Minibinder designs against a restriction endonuclease type IV Mrr domain-containing protein from a Candidatus Bathyarchaeota archaeon

Target sequence: MSEAFLKRAIKRYFEGLGFKVSLKRIRLGNSEIDGEATSQNGTKIALEIKSYNDDIVRGLGQLCEALAFGYDKAFLVTTIRKAKKIDQTTFKHYGWKLI

Starting binder: NNFLNGGGGNNYGLDKNDKSPASLAYQVKRILDFYLKEEKKVKDEDKKREMMRLYLKYREKLVRVWLKVKDLKERAKRREELVEEFKKELLAIA

Predicted complex (target, then binder):
């Protein structure tokens, strides 16, 4: 499952909800993120897209920095297979979203 | 598709308004803020780079504790230890 497939899927998802989506890398201090989704009322969501083989530890750290640099929410976008390996209780209790 | 895990649209993410001590975002912000404050006081570019590397190392350690340590009391203890270790090591570079 490719990163390009995940990018197309997340773009379709957020645009279907009325967000403007940009999937260009965005530099944030000492890191970067894969993109953002912005609602019409200005809510900004940081997006980090990780395929099956990518290290989610770095991605989670980058998303935490995104919140410190002004994003309202941060989403880790990954495959269902990888999402099932991640502790769902941990994400629910501590505010990560799996899409 | 495979980026949704379950029916009904339950989406879990980081929220900047979550101030709970258990929040990974809150803990990362603690060390980021300390790092940025102390890094501004330093003129030596090699020291600044070393401080950045230390921050990134401890950011990773916080994420790993959050992912791997399931016992909530142990997780809380370990994250406080990491924050204090980071602060001490960062000041030693400066």
């Amino acid at each position: 499952m490719s990163e390009a497939f995940l990018k197309r899927a997340i773009k379709r998802y957020f645009e279907g909800l009325g967000f403007k989506v940009s999937l260009k890398r965005i530099r944030l201090g000492n890191s970067e993120i894969d993109g953002e989704a912005t609602s019409q009322n200005g809510t900004k969501i940081a997006l980090e897209i990780k395929s099956y083989n990518d290290d989610i530890v770095r991605g989670l750290g980058q998303l935490c920095e995104a919140l410190a640099f002004g994003y309202d929410k941060a989403f880790l976008v990954t495959t269902i297979r990888k999402a099932k390996k991640i502790d769902q209780t941990t994400f629910k209790h501590y505010g990560w979203k799996l899409i | 598709n495979n980026f949704l895990n379950g029916g009904g649209g339950n989406n879990y993410g980081l929220d900047k308004n979550d101030k709970s001590p258990a929040s990974l975002a809150y803990q990362v912000k603690r060390i980021l803020d300390f790092y940025l404050k102390e890094e501004k006081k330093v003129k030596d570019e090699d020291k600044k780079r070393e401080m950045m590397r230390l921050y990134l190392k401890y950011r990773e350690k916080l994420v790993r504790v959050w992912l791997k340590v399931k016992d909530l009391k142990e997780r809380a203890k370990r994250r406080e230890e990491l924050v204090e270790e980071f602060k001490k090591e960062l000041l030693a570079i400066a």

All structures and all effects of sequence changes described here were computed, not measured.

Design 1. The starting binder, which served as the first template, received the replacement N11G. N11, in the binder's strand, had rested against target K97. Predicted binding improved, and this design became the template. The pose shifted: G11 made a backbone hydrogen bond with target Y94, while binder N10 and Y12 paired their backbones with target T78 and L76. Removing the side chain may have let the strand settle against the target's own.

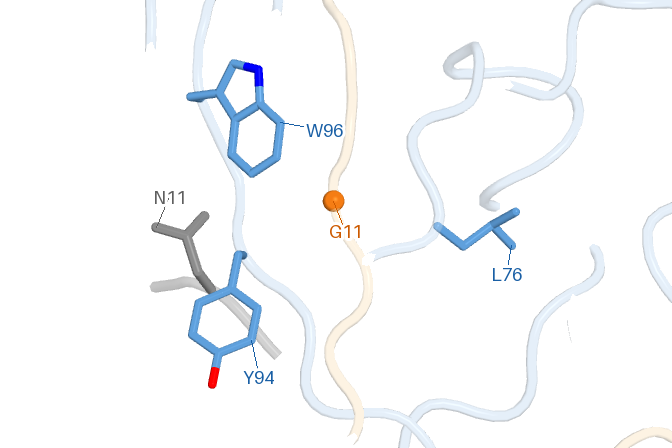
N11G near target L76, Y94 and W96, with the old binder laid onto the new pose, the old side chain gray, the new residue orange and target residues blue. Only one of the repeated predictions is pictured each time, with dashes for its possible hydrogen bonds; the discussion ignores those that don't recur across predictions.

Design 2. G13V, K16R and A25P were made together. G13 had made a backbone hydrogen bond with target K92, and A25 had touched target C64. K16 had lain against target L67 and held D72 by a salt bridge and a backbone hydrogen bond. The variant's predicted affinity rose above the template's, and all three replacements were carried forward. V13 packed against target K73 and F75, and P25 against C64 and L67. R16 kept the lysine's contacts and added a hydrogen bond to the target Y71 backbone. Valine suits a strand and arginine offers more hydrogen bond donors, but the contributions could not be separated.

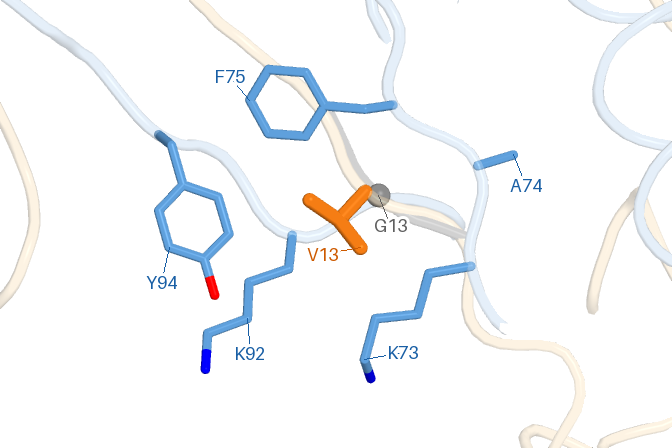
G13V with target K73, A74, F75, K92 and Y94.

Design 3. The replacement was Y12N. Y12 had paired with the backbone of target L76, packed among L76, A83, I86, Q88 and F91, and hydrogen bonded to A83 and Q88. The variant was predicted to associate less readily than the template, which was kept. The pose shifted, and N12 touched only target G95. A small polar side chain probably could not fill the ring's largely hydrophobic site.

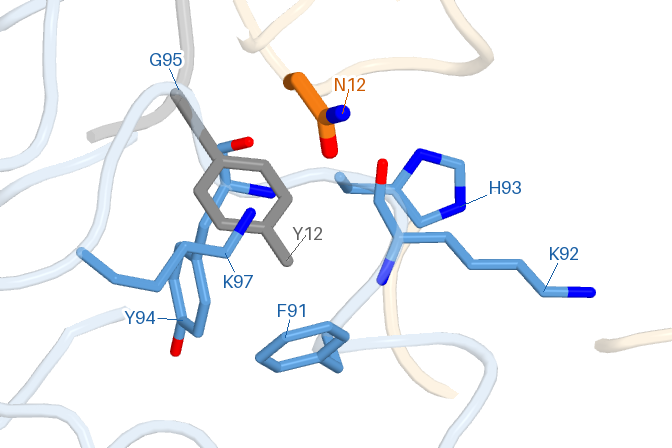
Y12N near target F91, Y94 and G95, with the old binder laid onto the new pose.

Design 4. N5D, R59H and R75M were combined. Neither N5 nor R75 had a steady partner. R59, on the binder's second helix, had formed a salt bridge with target E65, hydrogen bonded to S31 and lain along G61 and Q62. The replacements made the binder a far worse predicted partner and were dropped. No reliable pose emerged. Loss of the arginine's contacts was a plausible cause, though this design did not isolate it.

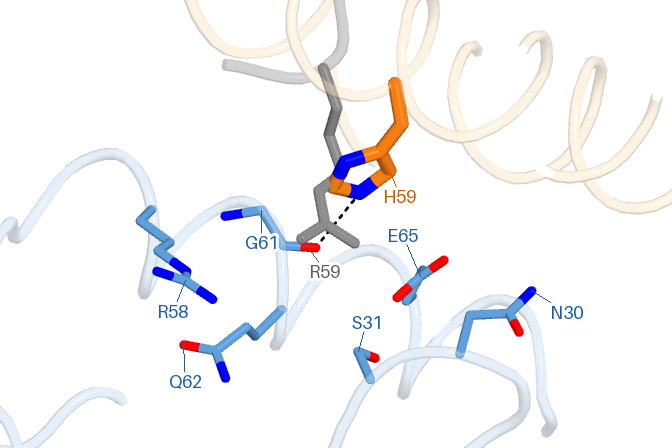
R59H with target S31, G61, Q62 and E65.

Design 5. This design carried L14F and W66Q. L14 had touched target L67 and paired with the A74 backbone, while W66 had only grazed target T90. Set against the template, its modelled binding was inferior, and it was not kept. F14 retained the pairing and also reached target L60, L63 and C64, whereas Q66 had no steady partner. Binder L32 lost target E65. The larger ring may have displaced the first helix, or the tryptophan may have supported the binder's fold.

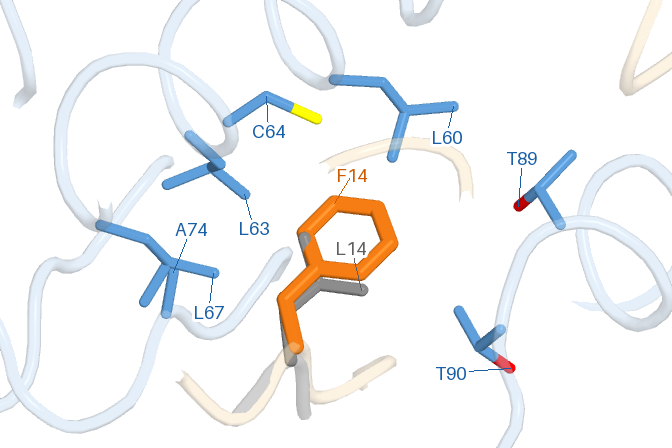
L14F with target L60, L63, C64, L67 and A74.

Design 6. R16H replaced the loop arginine that had engaged target L67, Y71 and D72. Predicted binding worsened greatly, so R16 stayed. H16 made no steady contact, and binder R59 lost its hydrogen bond to target S31. Histidine, shorter and mostly uncharged, was probably unable to hold the acidic D72 and anchor this end of the strand.

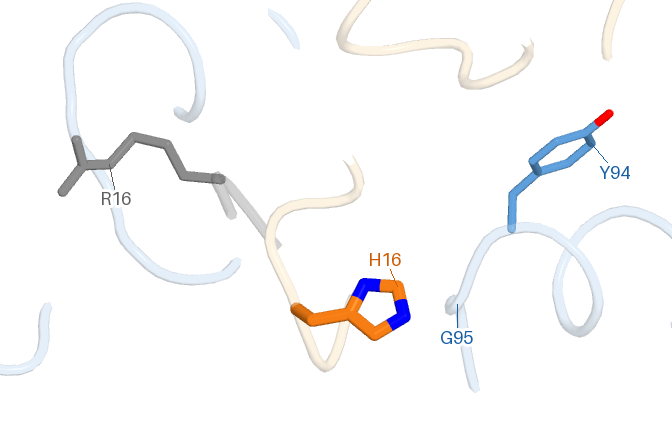
R16H near target Y94 and G95, with the old binder laid onto the new pose.

Design 7. G11N restored the starting residue where glycine had only brushed target F75 and L76. The variant's computed affinity sank below the template's, and glycine was retained. N11 packed against target F75, V77 and I99 and hydrogen bonded to I99, while binder Y12 lost its bond to the target A83 backbone. The added contacts did not explain the decline, but the result agreed with design 1.

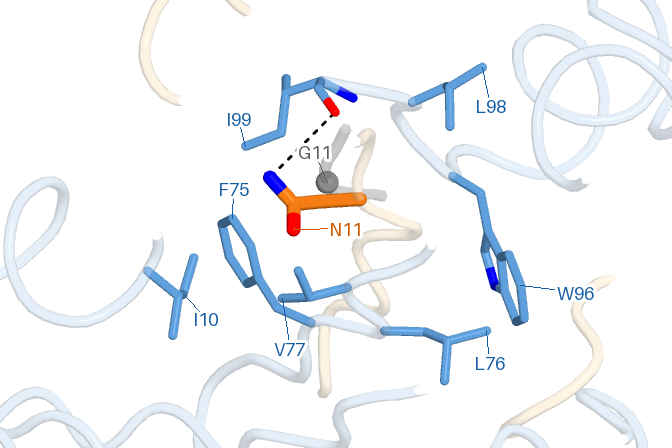
G11N with target F75, L76, V77 and I99.

Design 8. F3H was paired with R16K. F3 had no steady partner, while R16 had held target L67, Y71 and D72. The variant was expected to associate less readily than the template and was set aside. The H3 backbone hydrogen bonded to target Y13. K16 kept the salt bridge to target D72 but lacked the bond to the Y71 backbone. That bond may have favored arginine, although F3H could also have been responsible.

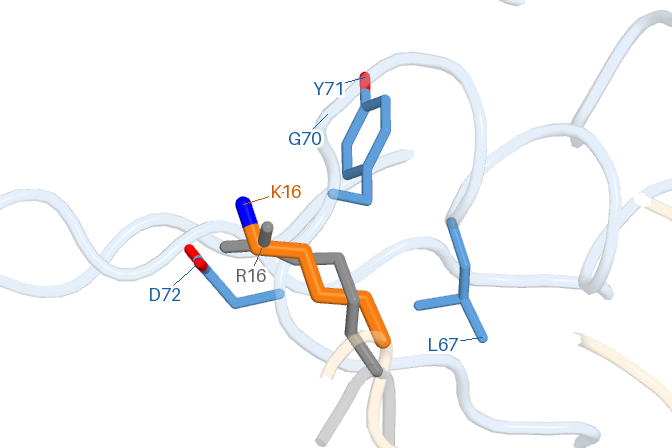
R16K with target L67, G70, Y71 and D72.

Design 9. Y12L and L24K were made together. Y12 had occupied the site around target L76, I86 and F91, and L24 had packed against target C64. The pair made the binder's predicted binding much worse, and neither was kept. L12 preserved the backbone pairing but packed only against target F91. K24 left C64 and merely grazed target Y94, and binder P25 lost C64 too. An underfilled site and a charge on a hydrophobic face could each have been costly.

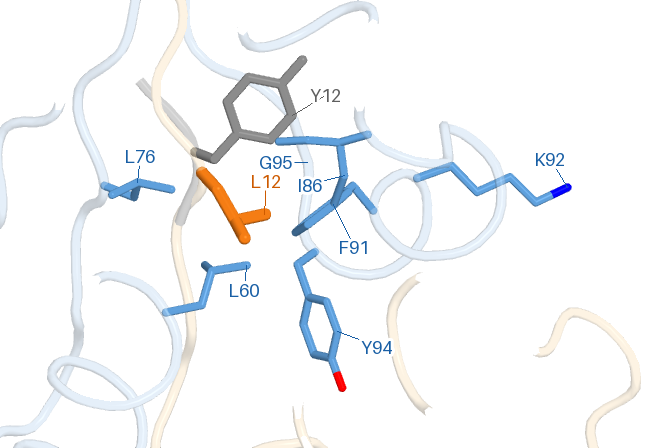
Y12L with target L60, L76, I86 and F91.

Design 10. G11D put an acidic side chain where glycine had lightly touched target F75 and L76. Compared with the template, its predicted binding was inferior, and G11 remained. D11 found no steady partner. A short, charged side chain may have been poorly suited to these hydrophobic surroundings, though the contacts offered little explanation.

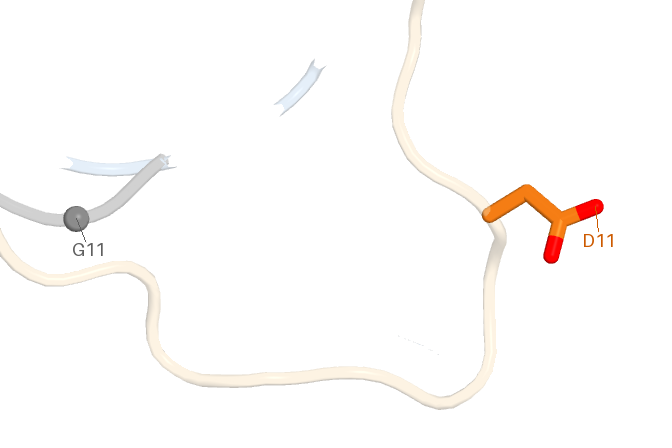
G11D, with the old binder laid onto the new pose and no target residue close enough to draw.

Design 11. R59H was made alone, at the arginine that had contacted target S31, G61, Q62 and E65. Modelled binding worsened sharply, and the template was unchanged. The complex could not be placed with confidence, so this replacement was enough to reproduce the result of design 4. Histidine probably lacked the reach and charge to pair with target E65.

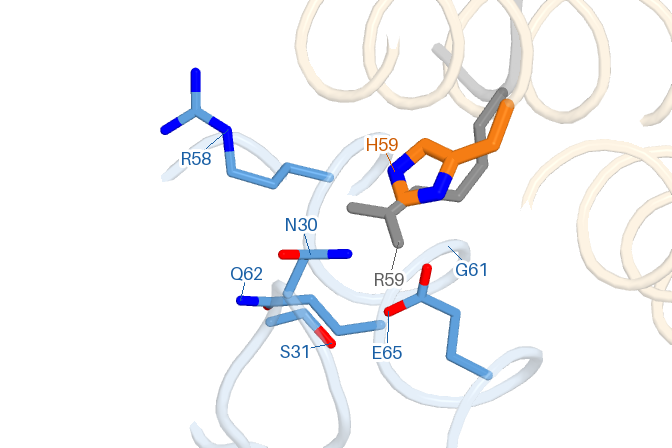
R59H with target N30, S31, Q62 and E65.

Design 12. Y12W, D15A and L36P were combined. Y12 had sat among target L76, I86 and F91, D15 had formed a salt bridge with target K73, and L36 had skimmed target F69. Predicted affinity fell far below the template's, and all three were discarded. W12 kept the backbone pairing and reached target L60 and L98, but made no side-chain hydrogen bonds. A15 lay by target G95 and W96, and P36 had no steady contact. The bulkier ring, the lost salt bridge and a proline within a helix were all possible causes.

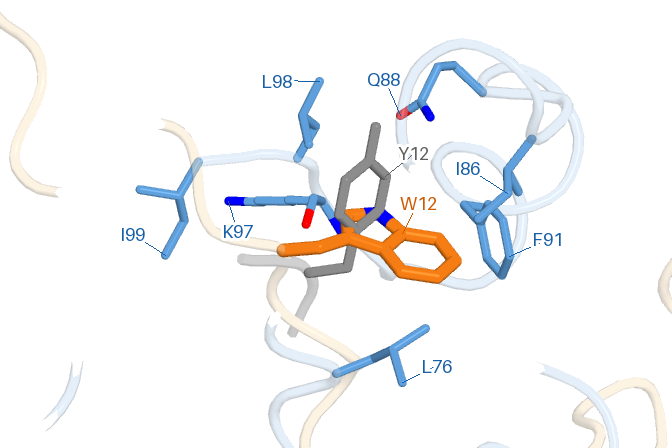
Y12W with target L76, I86, F91 and L98.

Design 13. M52K changed a second-helix residue that had been in faint contact with target N30. The variant was predicted to associate about as readily as the template, which stayed in place. K52 packed against N30 without forming a hydrogen bond or salt bridge. This polar edge apparently accepted either long, flexible side chain.

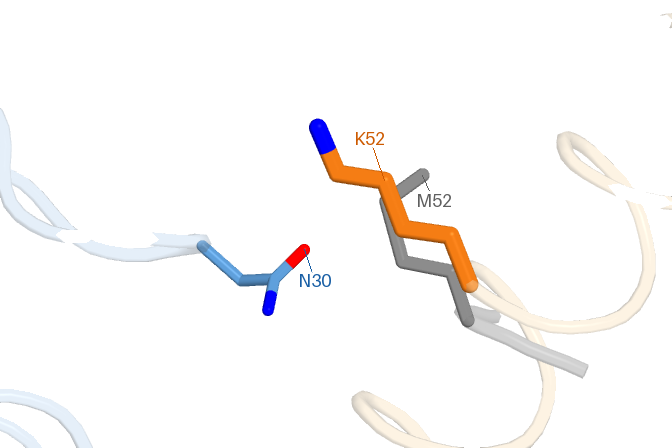
M52K with target N30.

Design 14. G9Y and G11Y were introduced together. G9 had brushed target L6, T78 and T79, and G11 had brushed F75 and L76. The replacements left the binder's predicted binding about the same and were not adopted. Y9 packed against target L6, and Y11 against I10, F75 and V77. Position 11 could therefore accommodate a large ring, at least alongside Y9. The new packing may have offset the loss of glycine's flexibility.

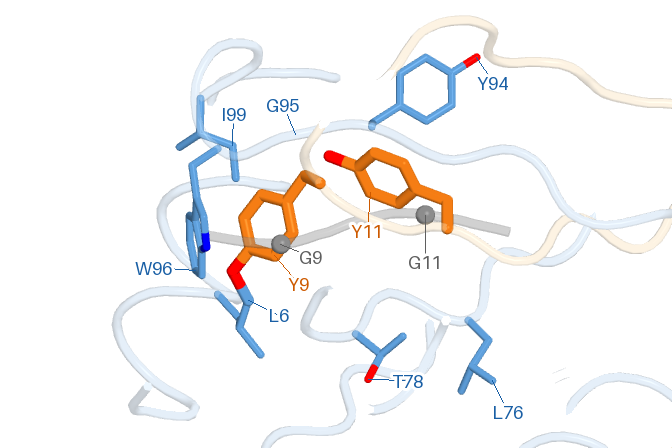
G11Y and G9Y with target L6, L76, T78 and I99.

Design 15. L36K replaced the first-helix leucine that had skimmed target F69. Its computed binding was practically indistinguishable from the template's, and leucine was kept. K36 had no steady partner. The leucine's glancing contact had probably contributed little, and the lysine could presumably face solvent.

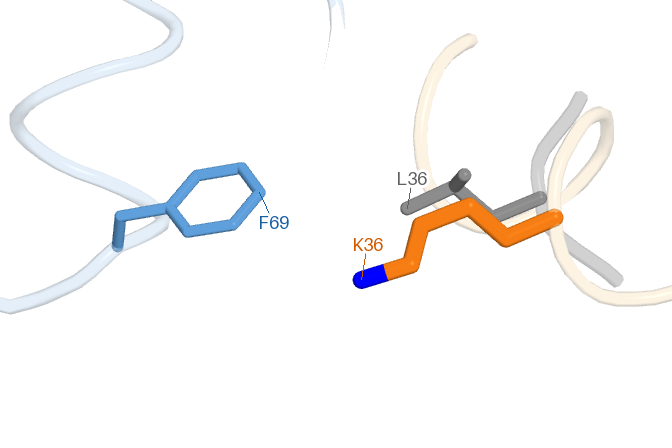
L36K with target F69.

Design 16. This design combined Y12F, L24Y and R75K. Y12 had hydrogen bonded to target A83 and Q88 from its hydrophobic site, L24 had rested on target C64, and R75 had no steady partner. Predicted binding worsened greatly, and the template was retained. F12 kept most of the packing but lacked the hydroxyl for those bonds. Y24 only grazed C64, and K75 hydrogen bonded to target T90. The missing hydroxyl or a poor fit at position 24 may have been the cause.

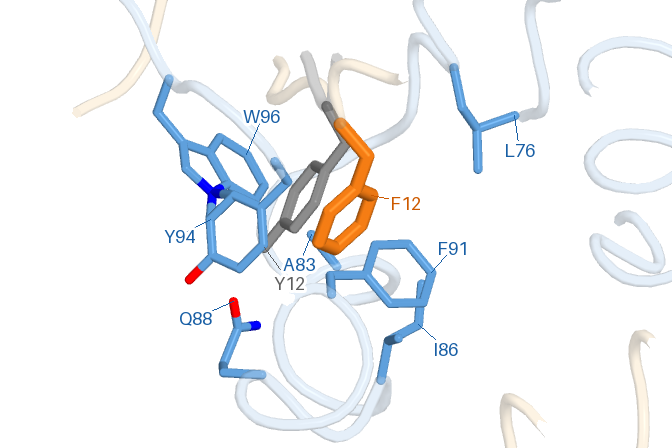
Y12F with target L76, A83, I86, Q88 and F91.

Design 17. N10A was paired with R64E. N10 had made a backbone hydrogen bond with target T78 and touched I80 and A83, while R64 had lain against target V57. Predicted affinity stayed about level with the template's, and neither replacement was carried forward. A10 kept T78 and I80, and E64 still touched V57. These contacts apparently relied on backbone and side-chain carbons, so even a charge reversal was tolerated.

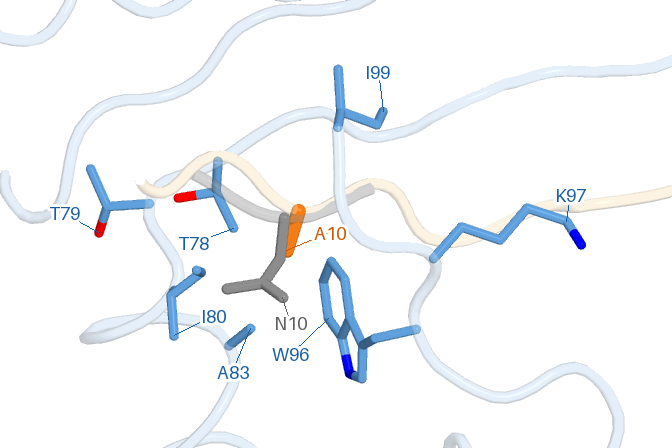
N10A with target T78, T79, I80 and A83.

Design 18. S20R and L36M were made together. S20 had no steady partner, and L36 had only skimmed target F69. The variant was predicted to associate more readily than the template and replaced it. M36 packed against F69, while R20 made no steady contact. The pose shifted, bringing binder Y12 onto target L60 and away from A83, and binder L14 onto target L63. Flexible methionine may have fitted the aromatic ring better, though an indirect effect of R20 could not be excluded.

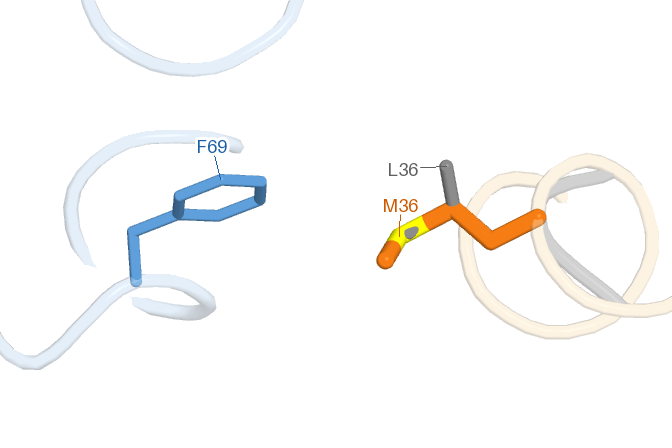
L36M with target F69.

Design 18 was the best overall, carrying N11G, G13V, K16R, S20R, A25P and L36M. Its interface was modelled with confidence, and its predicted binding was far better than the starting binder's.

Final binder: NNFLNGGGGNGYVLDRNDKRPASLPYQVKRILDFYMKEEKKVKDEDKKREMMRLYLKYREKLVRVWLKVKDLKERAKRREELVEEFKKELLAIA

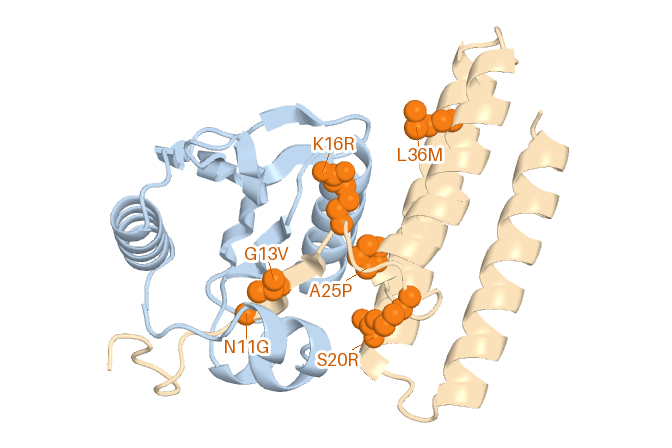
The whole final complex, with the target pale blue, the binder pale orange and side chains that differ from the start shown as orange spheres.

The predictions favored a binder strand paired through its backbone with target A74, L76 and T78. Along it, they favored glycine over asparagine or aspartate at position 11, and tyrosine at 12, set among target L60, L76, I86 and F91. Every design that replaced Y12 fared worse, although only asparagine was tested alone and the final pose did not show the hydroxyl's earlier bonds. Binder V13 covered target F75, and binder D15 paired with target K73.

The clearest preferences were for long, positively charged side chains facing the target's acids: binder R16 at target D72 and binder R59 at target E65. Histidine was strongly disfavored at both. Hydrophobic binder residues L14, L24, P25 and V28 covered the target helix around C64, while M36 reached target F69 and V63 and L67 of the binder met target L60. Designs with lysine or tyrosine at 24, or phenylalanine at 14, fared worse, always alongside other replacements. Binder positions 9, 10, 52 and 64 tolerated the changes tried, and extra contacts alone did not reliably improve predicted binding.